The target is coenzyme PQQ synthesis protein D (PqqD) from Spirochaetota.

Target sequence: MIKLHSGLGLSEIDGETVILDSRSGRYYALNGTGSRMLALVLEKGSVAAMLEAMSAEYDVPEDVLAKDWDTLRKELSSRNLLESGA

Starting minibinder: QFSEKEFELIEAFESVLVYFRKKDREQLQKALKRFKKLAEENPELAEKHHSETRIEEAAEDILENGNEAAYDEIEKIFAEQFEVIGPGLRRKRR

Structure prediction before any mutation:
């Protein structure tokens, strides 16, 4: 299950997400695709469920969306934005 | 956890980031105006978020003085303070 670090402030503004990491004072921005992907995985609690919902909303094959998720997940992880064990 | 007023200020700053990235001049000026007002009303919170003080100064230059060069300062602050992550945009079915 994907879980964000508790020290983050998330805002969704006009279809985009901005994350404030209060530990470092750094901000991270996600475009509309990344924003929707993150919102769905957090809401549904499942990568598989998020990819299924994304496939219904986006005109791209699910395997492309899965690669997109892997990109986002790695970026979140490498910046310590995910809780341990994520 | 952010207090209600702290969250309001942070969200106002984040709106400046979003509309700057979208190159939506009209919405950006509205966001700058809201942020400047909130920062002036809450100076301790604005100081706590260091980059927001510099944005407040740039907002004043744009809104009060019509100084278009202040947009370059906003771009510089964003290059120092934020990073774009995630995949490239995908086309929605709708």
């Amino acid at each position: 299950m994907i879980k964000l670090h508790s020290g983050l402030g998330l805002s969704e503004i006009d279809g985009e997400t901005v994350i404030l990491d209060s530990r470092s004072g750094r901000y991270y921005a996600l475009n509309g695709t990344g924003s929707r992907m993150l919102a769905l995985v957090l809401e549904k609690g499942s990568v598989a469920a998020m990819l299924e919902a994304m496939s219904a909303e986006y005109d791209v094959p699910e395997d492309v969306l899965a690669k997109d998720w892997d990109t986002l997940r790695k970026e979140l992880s490498s910046r310590n934005l995910l809780e341990s064990g994520a | 956890q952010f207090s209600e007023k702290e969250f309001e200020l942070i969200e106002a700053f984040e709106s400046v980031l979003v509309y700057f990235r979208k190159k939506d001049r009209e919405q950006l000026q509205k966001a700058l105006k809201r942020f400047k007002k909130l920062a002036e009303e809450n100076p301790e919170l604005a100081e706590k978020h260091h980059s927001e003080t510099r944005i407040e100064e740039a907002a004043e230059d744009i809104l009060e003085n019509g100084n278009e060069a202040a947009y370059d300062e906003i771009e510089k602050i964003f290059a120092e303070q934020f990073e774009v992550i995630g995949p490239g945009l995908r086309r929605k079915r709708r």

Every structure and binding verdict here comes from computation, not experiment.

## Candidate 1

The binder's strand residue Glu83 forms salt bridges with target Arg26 and Arg79, while its tail residue Arg93 pairs with target Asp59. Are the replacements E83I and R93F beneficial, detrimental or neutral?

Detrimental, by prediction. Ile83 keeps the backbone hydrogen bonds to target Tyr27 and Ala29, and Phe93 lies along target residues 56–59. Neither is charged, and losing three salt bridges may explain the decline.

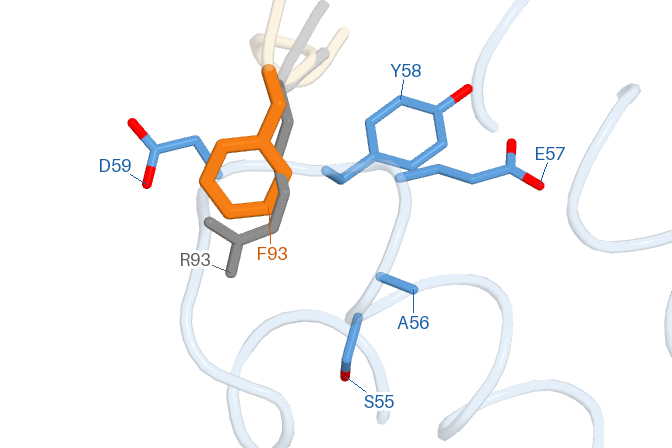
R93F beside target Glu57, Tyr58 and Asp59, with the old side chain gray, the new one orange and target residues blue. Each close-up shows one of several predicted models, with close polar atoms joined by dashes; the discussion ignores those that don't recur across predictions.

## Candidate 2

In the binder's first helix, Phe13 rests against target Tyr27; loop residue Glu52 has no lasting target contact. Do F13I and E52D strengthen binding over the current lead, still the starting design?

No, predicted binding is about equal. Ile13 still reaches target Tyr27 and Asp52 stays clear, suggesting that this contact needs no aromatic ring.

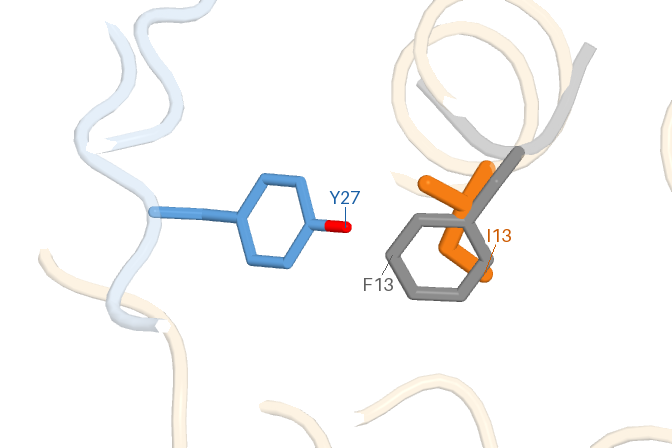
F13I with target Tyr27.

## Candidate 3

Besides Phe13's contact with target Tyr27, the binder's Arg90 meets target Thr33, Tyr58 and Val60 and pairs with Asp68. Do F13L and R90K leave affinity intact?

No, predicted affinity drops. Leu13 loses target Tyr27, and Lys90 only grazes Thr33, missing the salt bridge despite its positive charge. Either loss could contribute.

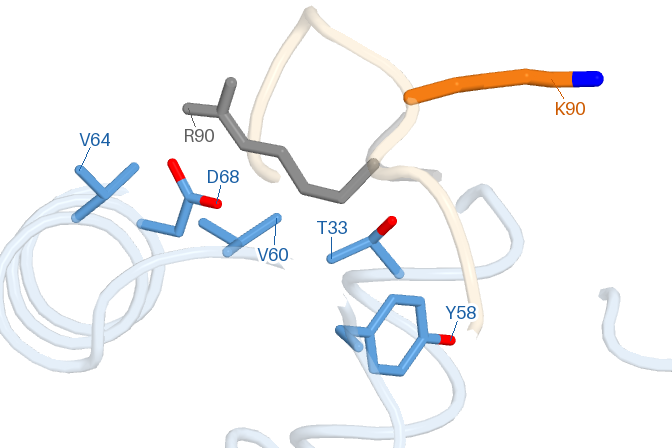
R90K with target Thr33, Tyr58, Val60 and Asp68.

## Candidate 4

Binder Phe2 touches target Leu20, Glu83 bridges the two target arginines, and Arg91 bonds backbone to backbone with target Asp59. Would F2I, E83D and R91Y together bind better or worse than the current lead?

Far worse, in the model. Ile2 shifts to target Leu8 and Gly9, and the shorter Asp83 loses both salt bridges. Tyr91 settles among target Met37, Met54, Tyr58, Val60 and Leu65 and hydrogen-bonds to Asp68, apparently without compensating.

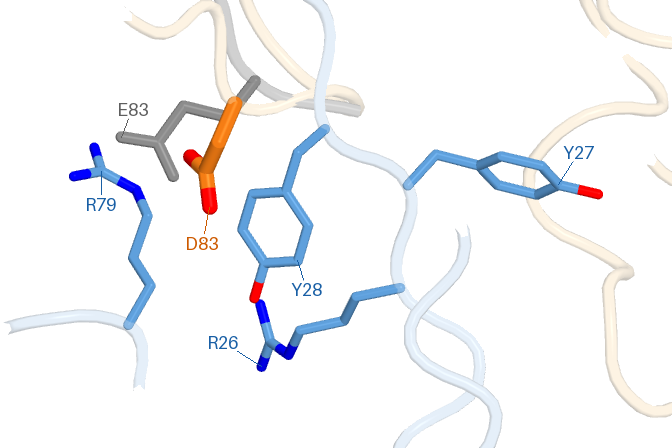
E83D with target Arg26, Tyr27, Tyr28 and Arg79.

## Candidate 5

Binder Ile10, in the first helix, leans on target Leu20, and Arg90 pairs with target Asp68. What is the predicted effect of I10K and R90L?

Neutral. Lys10 keeps target Leu20 and adds a hydrogen bond to Ser11, while Leu90 moves to target Asn31 and Gly32. The Arg90 salt bridge seems dispensable, or its loss is offset.

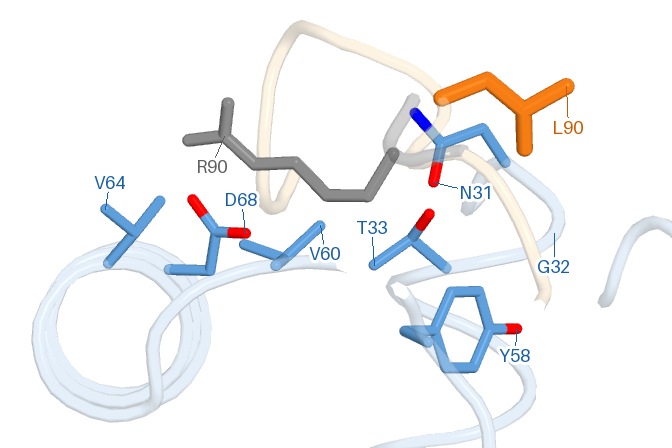
R90L with target Asn31, Gly32, Thr33 and Asp68.

## Candidate 6

Binder Phe2 contacts target Leu20, helix residue Tyr19 covers target Ile13 and Asp14, and Glu52 has no regular partner. Do F2Y, Y19I and E52D sacrifice binding strength?

Yes, predicted strength falls. Tyr2 merely brushes target Leu20 and Ser22, Ile19 loses contact, and binder Lys22 gives up its salt bridge to target Glu16. E52D appeared in a neutral pair earlier, so the other two replacements are likelier causes.

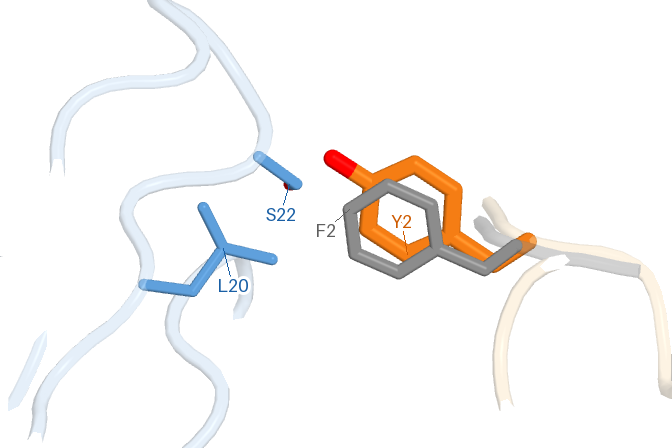
F2Y near target Leu20 and Ser22, with the old binder overlaid on the new pose.

## Candidate 7

Binder helix residue Glu14 hydrogen-bonds to target Ser11 and touches Val18 and Tyr27. In the tail, Pro87 meets target Asn31, Gly34 and Asp68, and Lys92 meets Tyr58. Are E14A, P87E and K92S beneficial, detrimental or neutral?

Beneficial, by prediction, and all three carry forward into the current lead. Ala14 keeps target Tyr27, Glu87 keeps a backbone bond to Asn31, and Ser92 gains one to Asp59. Binder Ile10 now reaches target Tyr27 too. Removing a charged side chain from nonpolar surroundings at position 14 may help, but no replacement is tested alone.

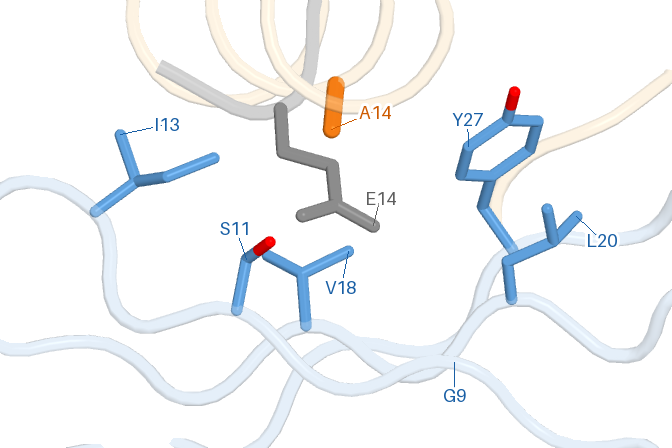
E14A with target Ser11, Val18 and Tyr27.

## Candidate 8

In the current lead, Glu83 still bridges target Arg26 and Arg79, and Arg91 now meets target Thr33, Tyr58 and Val60 and pairs with Asp68. Do E83D and R91Y bring stronger binding?

No, modelled binding weakens. Asp83 retains both salt bridges but nestles less against target Arg79. Tyr91 enters the same hydrophobic patch as before, trading the salt bridge for a hydrogen bond. Binder Ile10 and Ala14 both lose target Tyr27, which may contribute.

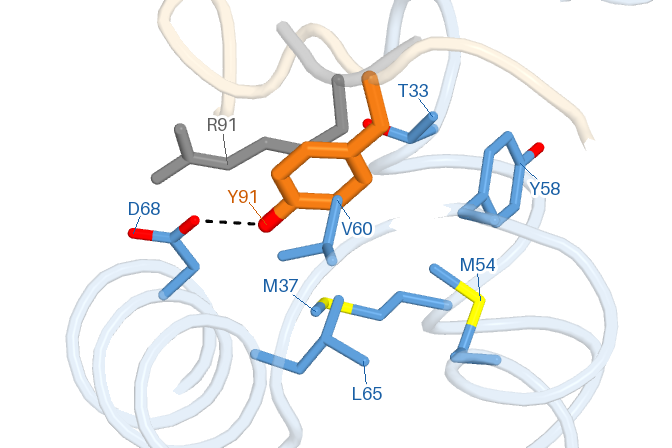
R91Y with target Met37, Met54, Tyr58, Leu65 and Asp68.

## Candidate 9

Next to binder Glu83 and its two salt bridges, Val84 only skims target Ala29. Do E83D and V84I leave affinity intact?

No, computed affinity drops. Asp83 pairs with target Arg79 but not Arg26, and Ile84 makes only glancing contacts. The binder's first helix again loses contacts with target Tyr27. Aspartate's shorter reach may strain the fit.

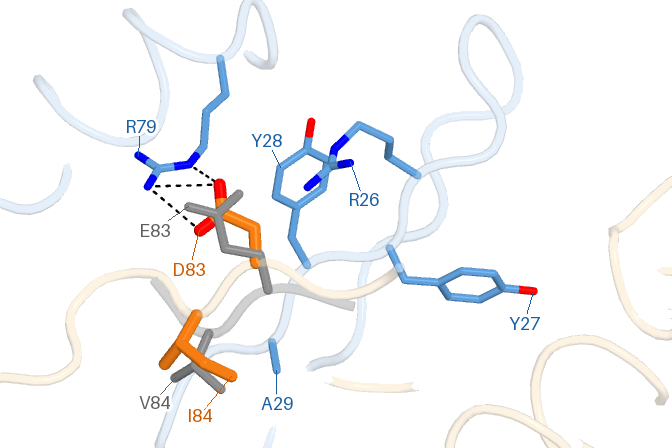
E83D and V84I with target Arg26, Tyr28, Ala29 and Arg79.

## Candidate 10

Binder Ile10 lies against target Leu20 and Tyr27, while Arg90 now only brushes target Asn31 and Thr33. Would I10A and R90Y bind better or worse than the current lead?

Better, in the prediction, so both join the current lead. Ala10 makes just faint contact, and Tyr90 bonds through its backbone to target Asp68. Binder Glu87 and Leu89 lose backbone hydrogen bonds. The contacts do not clearly explain the gain.

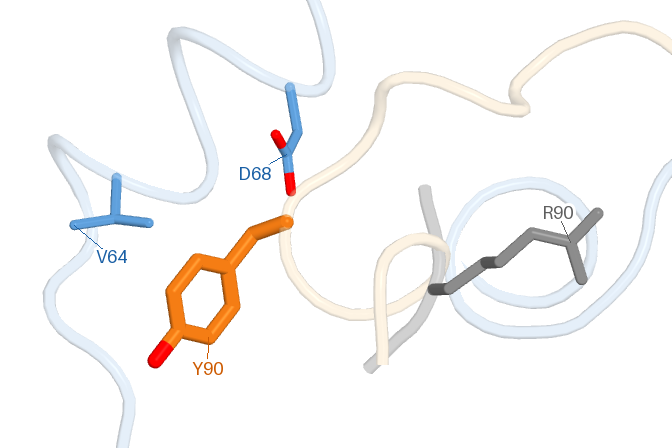
R90Y near target Val64 and Asp68, with the old binder overlaid on the new pose.

## Candidate 11

Binder Ile85, just past the strand, sits against target Tyr28, Leu30 and Arg79. Tyr90 bonds to target Asp68, and Arg91 now lacks a steady partner. What is the expected effect of I85L, Y90F and R91Y?

Neutral. Leu85 loses target Leu30, Phe90 loses the Asp68 bond, and Tyr91 fills the hydrophobic patch. Gains and losses may cancel.

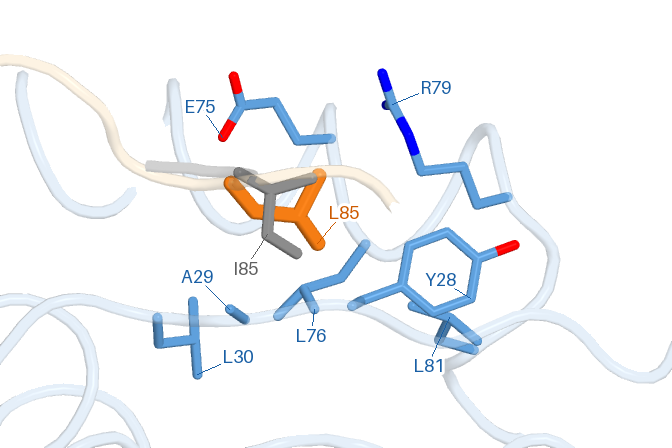
I85L with target Tyr28, Leu30 and Arg79.

## Candidate 12

Binder Phe2 now spans target Leu8, Gly9, Leu20 and Ser22. The binder's helix residue Val18 touches target Ile13, and Glu83 holds both target arginines. Do F2I, V18I and E83D sacrifice binding strength?

Yes, the predicted loss is large. Ile2 nearly disengages, while Ile18 adds target Glu16 and Val18. Asp83 keeps both salt bridges but loses its snug fit against target Arg79, so charge alone seems insufficient.

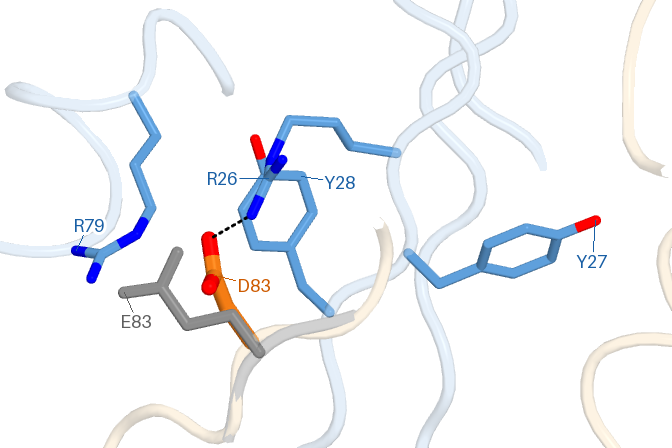
E83D with target Arg26, Tyr27, Tyr28 and Arg79.

## Candidate 13

Binder Ser15 and Val18 both touch target Ile13, and Phe2 covers the area around target Leu20. Are F2I, S15K and V18I beneficial, detrimental or neutral?

Detrimental, as modelled. Ile2 only grazes target Ser6 and Leu8, and Ile18 adds target Val18. Lys15 keeps target Ile13, but binder Tyr19 loses it. Larger side chains may crowd this spot, though the cause is not isolated.

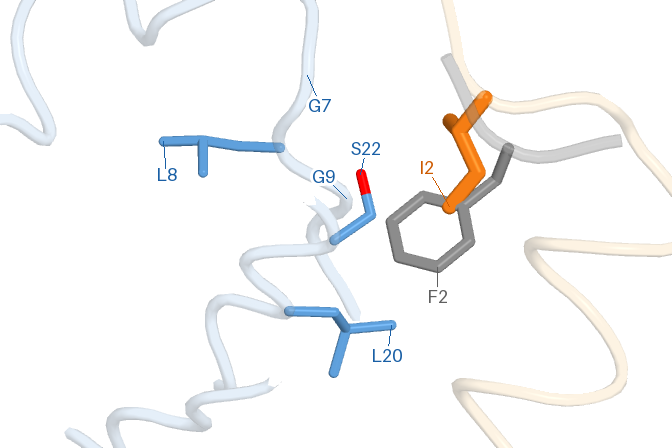
F2I with target Leu8, Gly9, Leu20 and Ser22.

## Candidate 14

Binder Val18 meets target Ile13, while neither Arg91 nor Arg93 holds the target steadily. Do V18I, R91Y and R93E bring stronger binding?

No, predicted binding weakens. Ile18 adds target Val18, Tyr91 occupies its usual patch, and Glu93 touches target Tyr58. Repulsion between Glu93 and target Glu57 or Asp59 is possible, but the new contacts alone do not explain the decline.

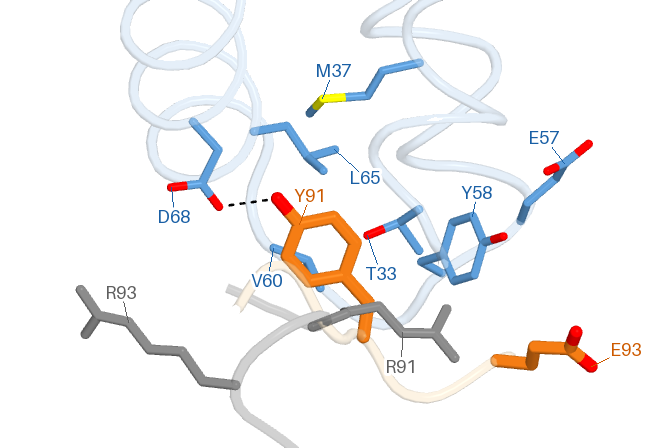
R91Y and R93E with target Met37, Glu57, Tyr58 and Asp68.

## Candidate 15

Just before the binder's strand, Gln81 hydrogen-bonds to the backbone of target Gly25 and Tyr27; Arg91 has no fixed partner. Do Q81P and R91Y leave affinity intact?

No, predicted affinity drops sharply. Pro81 keeps the bond to target Tyr27 but loses Gly25, and its rigid ring may distort the approach to the strand. Tyr91 makes the same contacts as in the neutral candidate 11, which points toward the proline.

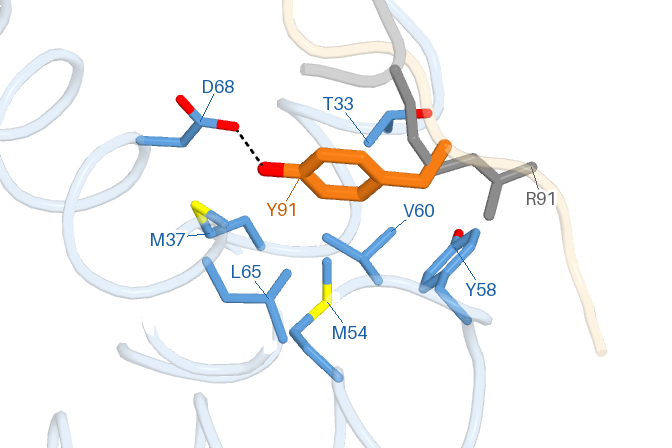
R91Y with target Met37, Met54, Tyr58, Leu65 and Asp68.

## Candidate 16

Binder Gln1 skims target Ser6 and Gly7, Phe2 covers the area around target Leu20, and Val18 touches target Ile13. Would Q1S, F2I and V18I bind better or worse than the current lead?

Neither; the prediction is about the same. Ser1 and Ile2 disengage, Ile18 adds target Glu16 and Val18, and binder Lys48 and His49 gain possibly compensating bonds to target Ser22. Since F2I and V18I are tolerated here, E83D and S15K become the likelier liabilities in candidates 12 and 13.

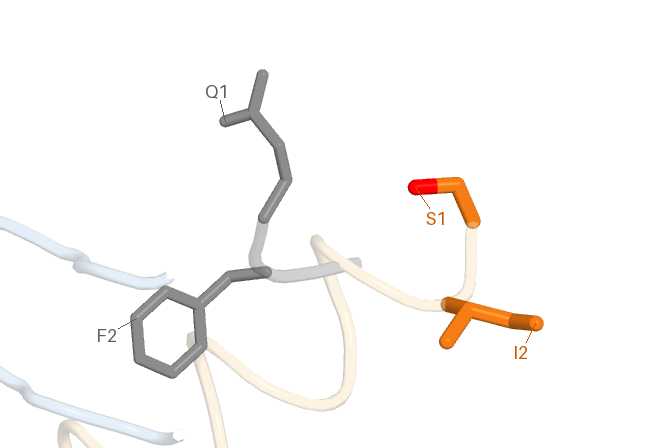
F2I and Q1S, with the old binder overlaid on the new pose and no target residue close enough to draw.

## What this target wants

The best design is candidate 10, which carries I10A, E14A, P87E, R90Y and K92S and is predicted to bind better than the start.

Final sequence: QFSEKEFELAEAFASVLVYFRKKDREQLQKALKRFKKLAEENPELAEKHHSETRIEEAAEDILENGNEAAYDEIEKIFAEQFEVIGEGLYRSRR

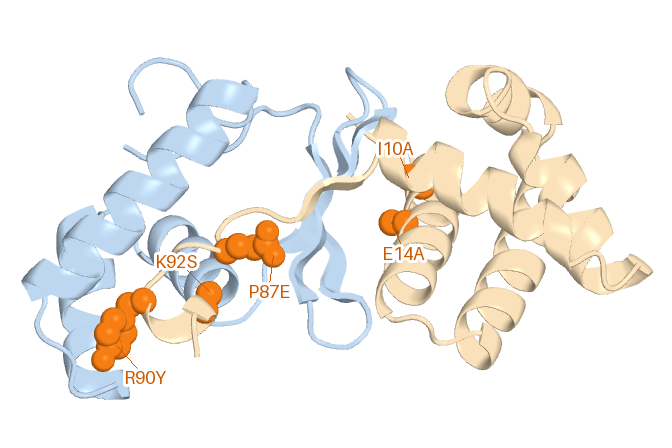
The final complex, with the target pale blue, the binder pale orange and side chains that differ from the start as orange spheres.

The predictions favor a binder whose residues 81–85 pair backbone to backbone with target Tyr27 and Ala29. Glutamate at binder position 83 reaches target Arg26 and Arg79, and every candidate replacing it fares worse, though always alongside other replacements. Glutamine at 81 supplies a hydrogen bond, and hydrophobic Phe82 and Ile85 cover the target's strand.

Along the binder's first helix, the favored design has alanines at 10 and 14, a hydrophobic residue at 13 against target Tyr27, and Val18 and Tyr19 around target Ile13. Its positively charged Arg21 and Lys22 pair with target Glu16 and Asp14. Phe2 and Phe7 cover target Leu20, although Phe2 can be lost in one combination. In the tail, Leu89 rests on the target's helices, and Tyr90's backbone bonds to target Asp68.

The predictions argue against aspartate or isoleucine at binder position 83, proline at 81 and, less firmly, lysine at 15. They also discourage chasing contacts for their own sake: Tyr91 repeatedly fills a hydrophobic patch on the target, yet no candidate carrying it improves on the current lead.